The starting design is a 114-residue nanobody (VHH) with no settled place on its target, the Immunity MXAN-0049 protein domain-containing protein from Chryseobacterium, of which the sequence given may be a single domain. All structures and binding outcomes here are computed, and none has been tested by experiment.

The target sequence is: MTYLIENNINMIKFFEITYSVDEKISGCESQINNFFEKSNLTKQVIDLYQDNMKNTFIDDQIINLHNFSMDKKSKLTDILSSDYLKLDGFFISKKLREIIEKTIVYKFKILDTTLYKKGEKIVNYFFFNVINTDNIDYKKSSFRVDASLVNWRDGGREIEINNEEELFSKAWEVIMDDPTMKILPKKAILKEYVDIIKFANSSSIYCSEHLKKKIEEEKLTGVVFEETDIEFYLDQ

The starting nanobody is: QVQLVETGGGLVQPGGSLRLSCTASGFFFPIRAMTWYRQAPGKQRELVAVIMSDGDKTNYTDSVRGRFTISRDNTKNMVYLQMNSLKPEDTAVYYCNVNGRKSWGQGTQVTVSS

Here is the predicted structure of the unmutated complex.
Amino acid sequence: MTYLIENNINMIKFFEITYSVDEKISGCESQINNFFEKSNLTKQVIDLYQDNMKNTFIDDQIINLHNFSMDKKSKLTDILSSDYLKLDGFFISKKLREIIEKTIVYKFKILDTTLYKKGEKIVNYFFFNVINTDNIDYKKSSFRVDASLVNWRDGGREIEINNEEELFSKAWEVIMDDPTMKILPKKAILKEYVDIIKFANSSSIYCSEHLKKKIEEEKLTGVVFEETDIEFYLDQ
Amino acid sequence: QVQLVETGGGLVQPGGSLRLSCTASGFFFPIRAMTWYRQAPGKQRELVAVIMSDGDKTNYTDSVRGRFTISRDNTKNMVYLQMNSLKPEDTAVYYCNVNGRKSWGQGTQVTVSS
Repeated sequence: MTYLIENNINMIKFFEITYSVDEKISGCESQINNFFEKSNLTKQVIDLYQDNMKNTFIDDQIINLHNFSMDKKSKLTDILSSDYLKLDGFFISKKLREIIEKTIVYKFKILDTTLYKKGEKIVNYFFFNVINTDNIDYKKSSFRVDASLVNWRDGGREIEINNEEELFSKAWEVIMDDPTMKILPKKAILKEYVDIIKFANSSSIYCSEHLKKKIEEEKLTGVVFEETDIEFYLDQ
Repeated sequence: QVQLVETGGGLVQPGGSLRLSCTASGFFFPIRAMTWYRQAPGKQRELVAVIMSDGDKTNYTDSVRGRFTISRDNTKNMVYLQMNSLKPEDTAVYYCNVNGRKSWGQGTQVTVSS
């Protein structure tokens, strides 16, 4: 008699990690909601965005994420909401930074930042930038297209993706139908263990159950974990 | 919060040209992909063109490729649609949008008729 079902020996439990949208916790819809002074900041944000898109870092440039404004109603949480900016990463507290620095993250940057609330400087916050990764075994993984992030867990059409170059070229085809569509793994086969991962063509960040538990032990605020339909496995 | 205002529509003869403009506010425009859609009477809204944040990567639906050009000015938070060689089939209300937004502005009417 064959065992029914899941042998979870190689399965790794991951959650989407994000900021809180509960205004009782955050104080407002978007805690980071503008530039404080715009002169060089526009260029720095654009350079960071382009660096994320290329999965590269140009050594002779220094990216400084200074002079962001917080909403006057905002509360100081360990992840700050920043929907205004839509960058690949989070504004995080020093406390969360210290937890993340003790974890296994494939490629990331921690950038200094300066925040202002009602004209007063807010210290000990950083931008945690997660760079695209090649830690996924494309040939062993499977992928889906979703017309909406809300519908992701209900299953979009499956699409064959054999490597990163094919992912980008097919993402262009998908964007032609609707710019809100994206390609994400259905089953993500990882080449090596990590506690934090991001996939190409998506700003969503996923953390291991191990990291989730460490964060929960520290009683941080404004950190939300959501179930995901993506199944994660470690390649043996 | 997010506002997208379309202008530049009008009545034009077949073979003519129009330039549509869209003014954006309420989000950090220079890192956002922008789109033009259109909706003809009795039809579903359809994608016309897309432009990525850096302005170099564009795509078009097949029926307008080679006739329409999408462009953007990240310093003015504007996106444009240059429409050449217009055909009666191009008659529609044209809308710009930013990725993920469910609501629509008033749009701008383009009418191509003799």

Residues are numbered sequentially along each chain, without an antibody numbering scheme. Each round mutates the best design so far, called the reference, and is compared with it.

The first round combines G to S at position 26 and F to L at position 27 in CDR1, T to R at position 58 in CDR2, and N to L at position 99 in CDR3. With the binder unplaced, none of the old residues has a known partner. Together, the mutations decrease the predicted affinity for the target. The variant also lacks a reliable pose, so contacts cannot explain the decline, and the starting design remains the reference.

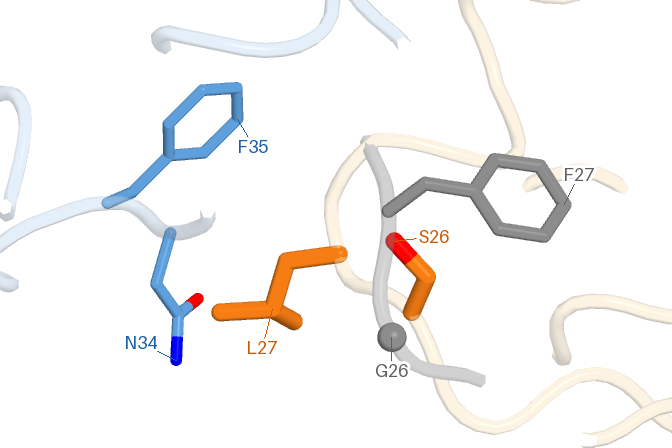
F to L at position 27 and G to S at position 26 are shown with the old binder laid onto the new pose, with old side chains in gray, new ones in orange, and target N34 and F35 in blue. Each close-up shows one of several predicted models, with close polar atoms joined by dashes; only those that persist from model to model count as bonds in the text.

Round two makes a single CDR1 mutation, I to Y at position 31, again at a residue with no established contacts. Predicted binding after this mutation is weaker. The larger, more polar side chain leaves the binder's placement uncertain, no structural reason can be given, and I31 is kept.

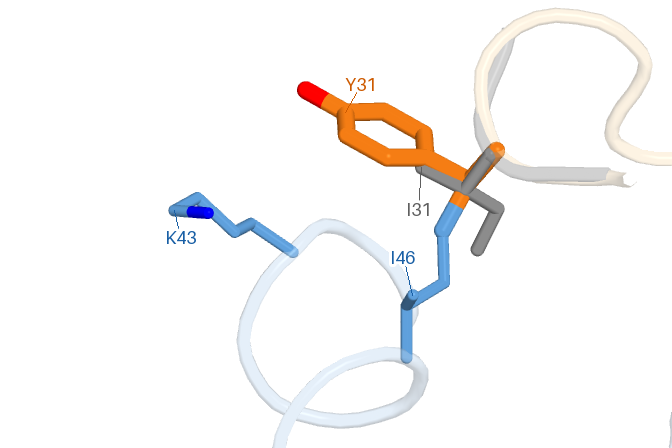
I to Y at position 31 is shown with target K43 and I46, with the old binder laid onto the new pose.

Round three pairs F to L at position 27 with R to K at position 101 in CDR3, neither old residue having a defined partner. In the prediction, the pair seems to help, and the variant becomes the reference. The binder now has a definite pose, in which its F28 lies against target F35, T42, V45, Y84 and L85, while its I31 meets target V45, I46, Y49, L85 and L87. The mutated residues themselves do little: L27 only grazes target Y84, and K101 has no persistent partner. Their effect may be indirect, perhaps through loop shape, and neither can be credited alone.

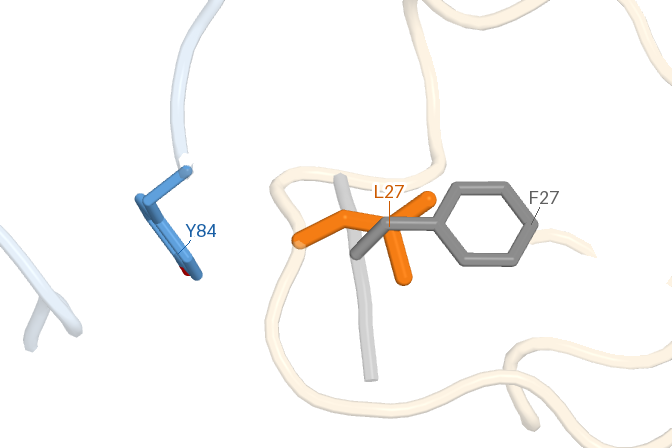
F to L at position 27 is shown with target Y84.

Round four introduces I to L at position 31 and N to Q at position 99. Binder I31 sits in the largely hydrophobic patch around target I46 and L85, whereas N99 makes no lasting contact. The two mutations lower the computed affinity, and the pose becomes uncertain. Disturbed packing at position 31 is a plausible cause, although this round cannot separate the two. Neither is retained.

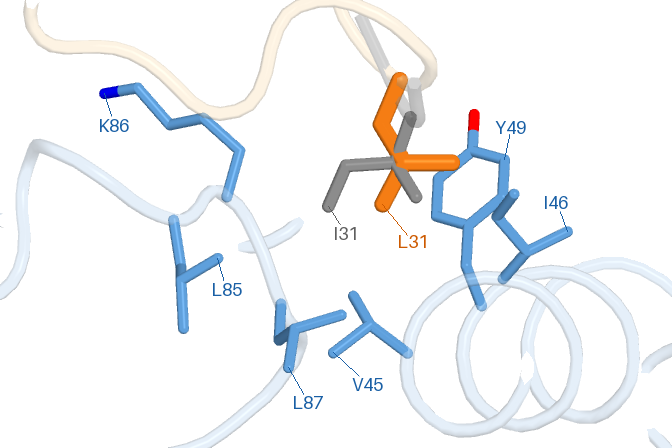
I to L at position 31 is shown with target V45, I46, Y49, L85, K86 and L87.

Round five makes F to M at position 28 and R to T at position 32. Besides its extensive packing, binder F28 forms a backbone-to-backbone hydrogen bond with target Y84, and R32 rests against target K86. Binding is predicted to be far weaker, and no dependable pose survives. Methionine lacks the flat, rigid ring of phenylalanine and threonine lacks the reach of arginine, so either could have cost the binder its hold. The reference stands.

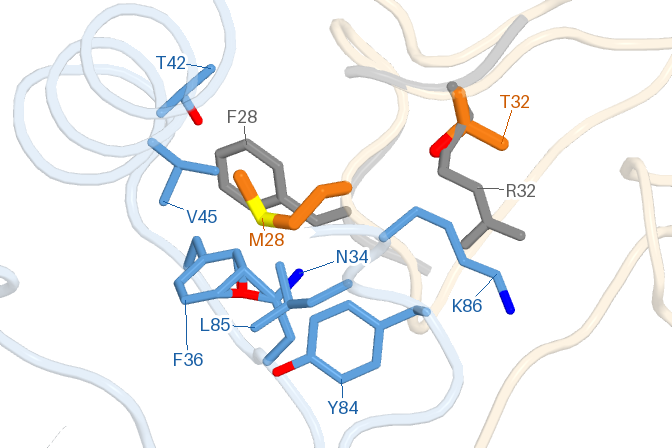
F to M at position 28 and R to T at position 32 are shown with target residues including T42, V45, Y84, L85 and K86.

Round six tests I to L at position 31 alone, replacing the side chain that contacts target V45, I46, Y49, L85 and L87. The mutation seems to hurt modelled binding and is set aside. The pose is again unresolved, so this mutation could suffice to explain round four. Leucine matches isoleucine in size but branches farther from the backbone, which suggests that shape matters here, at least among the present neighbours.

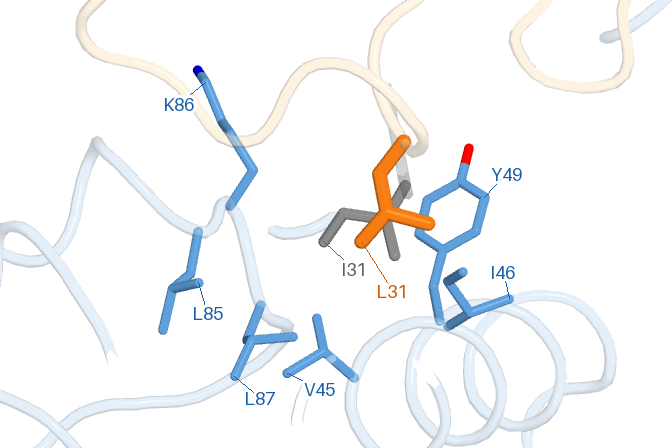
I to L at position 31 is shown with the target's V45, I46, Y49 and L85 to L87.

Round seven combines I to L at position 31 with A to V at position 33, M to S at position 52 and K to R at position 57. Binder I31 occupies the same hydrophobic patch and M52 touches target W172, while A33 and K57 have no regular partners. This set increases the predicted affinity, and all four mutations enter the reference.

Binder L31 now contacts target I46, Y49 and K86. Binder V33, S52 and R57 gather around target W172, with R57 also reaching M176. Elsewhere, binder N59 hydrogen-bonds to the backbone of target M176, and K101 forms a salt bridge with target D83. A broader hold on the helix carrying W172 and M176 probably outweighs or removes the earlier cost of leucine, though no single mutation can claim the gain.

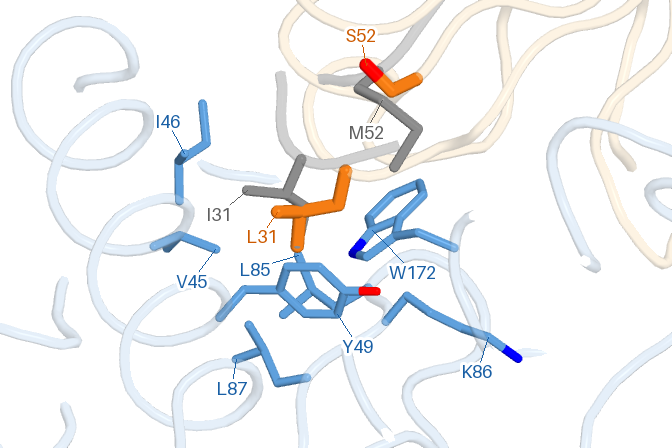
I to L at position 31 and M to S at position 52 are shown with target residues including I46, Y49, K86 and W172.

Round eight changes R to W at position 32. The arginine lies against target K86 and hydrogen-bonds to the backbone of target D83 and Y84. Computed binding after the mutation is stronger, and W32 is carried forward. The tryptophan gives up those hydrogen bonds but keeps the contact with K86. Binder K101 gains a hydrogen bond to the D83 backbone, and F28 trades target T42 and V45 for Y49. An indole ring probably suits the lysine better, since it offers a broad face to its hydrocarbon chain without placing a second positive charge beside it.

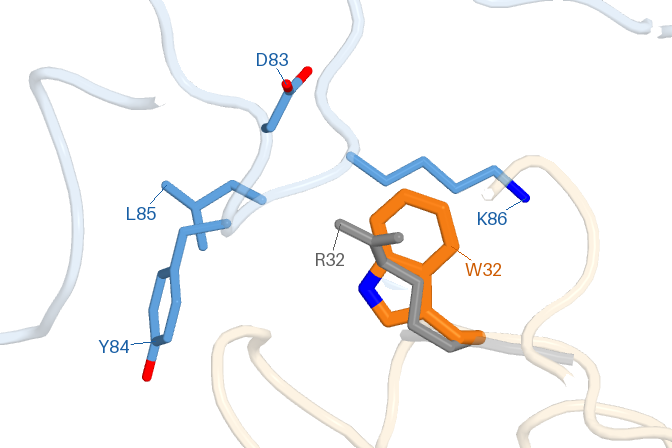
R to W at position 32 is shown with target D83, Y84, L85 and K86.

Round nine makes S to Q at position 53 in CDR2, where the serine only brushes target Q50. According to the prediction, the change seems to hurt greatly, and it is discarded. The glutamine does hydrogen-bond to target Y49 and pack against it, but binder F28 leaves Y49 to return to T42 and V45, and V33 loses target W172. The longer side chain may unsettle its neighbours' packing at a cost that its own contacts do not repay.

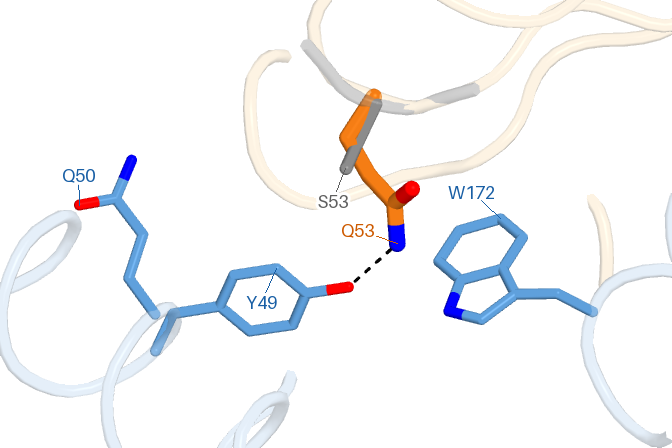
S to Q at position 53 is shown with target Y49, Q50 and W172.

Round ten changes L to E at position 27, a residue in only marginal contact with target Y84. The mutation sharply decreases the expected affinity, and the pose shifts. Binder E27 lies against target N34 and F35, with a backbone hydrogen bond to N34, while F28 picks up target N33 and N34 and V2 meets Y84. Meanwhile, F28 loses target Y49 and its backbone bond to Y84, and L31 loses target K86. A charge beside F28 apparently favors a poorer placement of CDR1, so L27 stays.

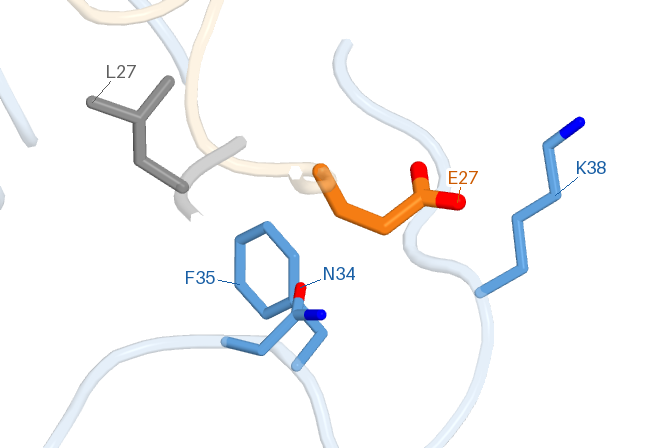
L to E at position 27 is shown with target N34, F35 and K38, with the old binder laid onto the new pose.

Round eleven makes N to Q at position 99 on its own. The asparagine now sits just within reach of target I175 and P179. Predicted binding is stronger, and the variant becomes the reference. Binder Q99 hydrogen-bonds to target K86 and to the backbone of P179, and also packs against that proline, while F28 exchanges target Y49 for T42. One extra methylene group probably lets the amide bridge two target loops. The same mutation was part of the weaker pair in round four, so a poor result for a group need not apply to each member.

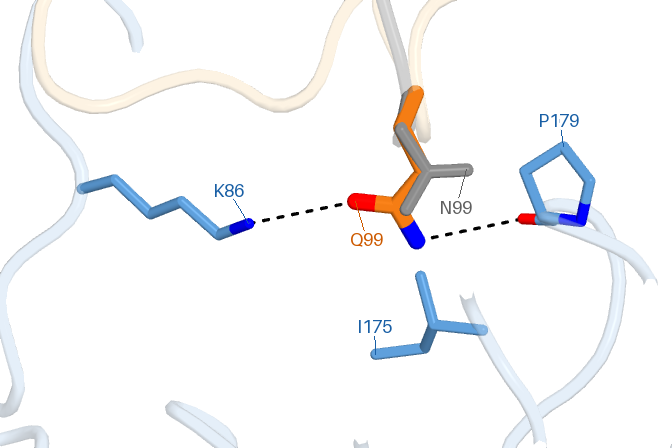
N to Q at position 99 is shown with target K86, I175 and P179.

Round twelve brings together G to S at position 26, F to H at position 28, V to I at position 33 and I to T at position 51. Binder F28 is surrounded by target F35, T42, V45, I46, Y84 and L85, and V33 rests on target W172. G26 and I51 merely skim target Y84 and M176, respectively. The combination seems to hurt modelled binding severely and is dropped. No reliable pose remains. A polar histidine in the largely hydrophobic site of F28 is the likeliest cause, but the other mutations may contribute.

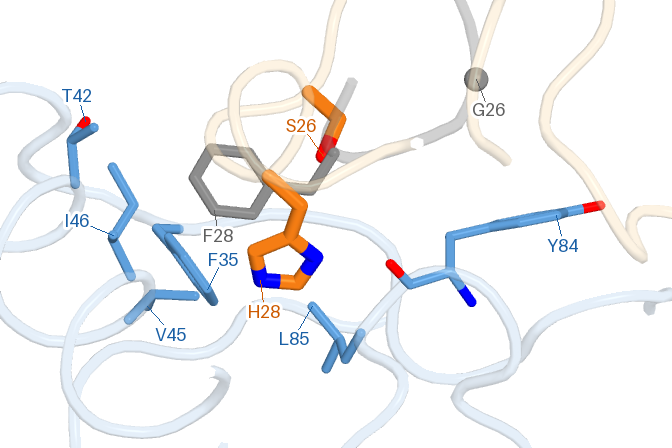
F to H at position 28 and G to S at position 26 are shown with target F35, T42, V45, I46, Y84 and L85.

Round thirteen changes W to E at position 32, where the tryptophan covers target L85 and K86. This decreases the predicted affinity, and W32 is kept. The glutamate forms a salt bridge with K86, but the ring's packing is gone, binder L31 loses target L85 and K86, and F28 loses target I46. Since tryptophan outperforms both arginine and glutamate, broad packing appears to matter more here than charge pairing.

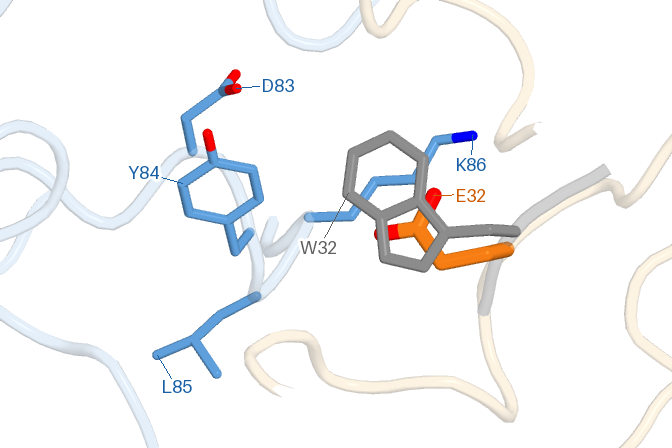
W to E at position 32 is shown with target D83, Y84, L85 and K86.

Round fourteen combines F to Y at position 28, S to L at position 52, S to G at position 53 and Q to L at position 99. In the reference, F28 fills its hydrophobic site, S52 touches target W172, S53 now hydrogen-bonds to target Y49, and Q99 links target K86 and P179. Computed binding after these mutations is much weaker, and none is adopted.

Binder Y28 keeps the backbone bond to target Y84 but loses T42 and I46. L52 still meets target W172, G53 has no lasting partner, and L99, unable to hydrogen-bond through its side chain, only grazes target I175. Binder V33, T35 and R57 also lose target W172, P179 and M176, respectively. The decline probably reflects losses across the interface and cannot be assigned to one mutation.

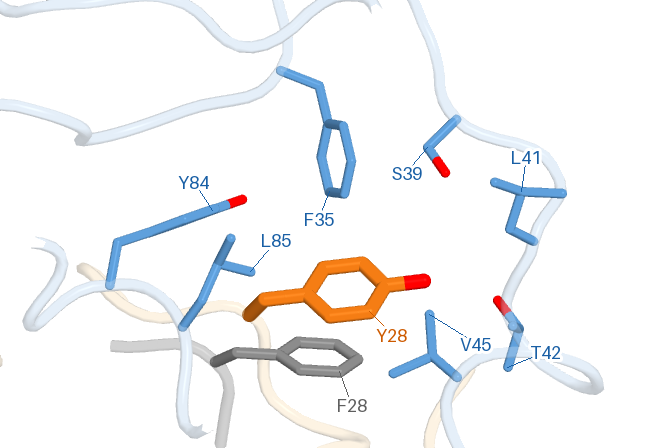
F to Y at position 28 is shown with target residues including F35, T42, V45, Y84 and L85.

The best design overall is that of round eleven, which has a confidently modelled interface and is predicted to bind far better than the start. Its mutated residues are L27, L31, W32, V33, S52, R57, Q99 and K101.

Its sequence is: QVQLVETGGGLVQPGGSLRLSCTASGLFFPLWVMTWYRQAPGKQRELVAVISSDGDRTNYTDSVRGRFTISRDNTKNMVYLQMNSLKPEDTAVYYCNVQGKKSWGQGTQVTVSS

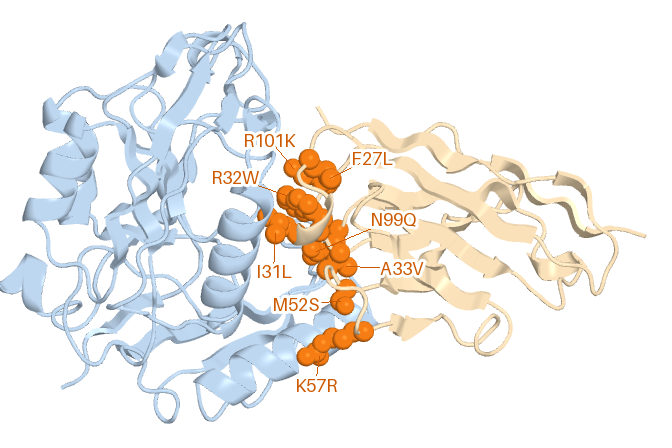
The whole final complex is shown with the target in pale blue, the binder in pale orange, and the side chains that differ from the start as orange spheres.

The predictions favor a binder whose CDR1 covers the hydrophobic surface between the target helix bearing T42 to Y49 and the loop from D83 to K86. Phenylalanine at binder position 28 appears central, packing there and pairing its backbone with target Y84. Every variant replacing it fares far worse, although always alongside other mutations. Position 31 suits an aliphatic side chain, with leucine favored only in the company of V33, S52 and R57, and position 32 suits a large aromatic ring over target L85 and K86.

Around target W172 and M176, the favored arrangement has compact V33 and S52, the long side chain of R57, packing from V50 and a hydrogen bond from N59. Binder T35 and framework L47 rest on target P179. Polar anchors complete the interface: a small serine at position 53 for target Y49, glutamine at position 99 for K86 and P179, and lysine at position 101 for D83. The predictions disfavor glutamate at positions 27 and 32, tyrosine at position 31 in the starting design, and glutamine at position 53. More generally, they argue against gaining a hydrogen bond or salt bridge at the expense of the surrounding packing.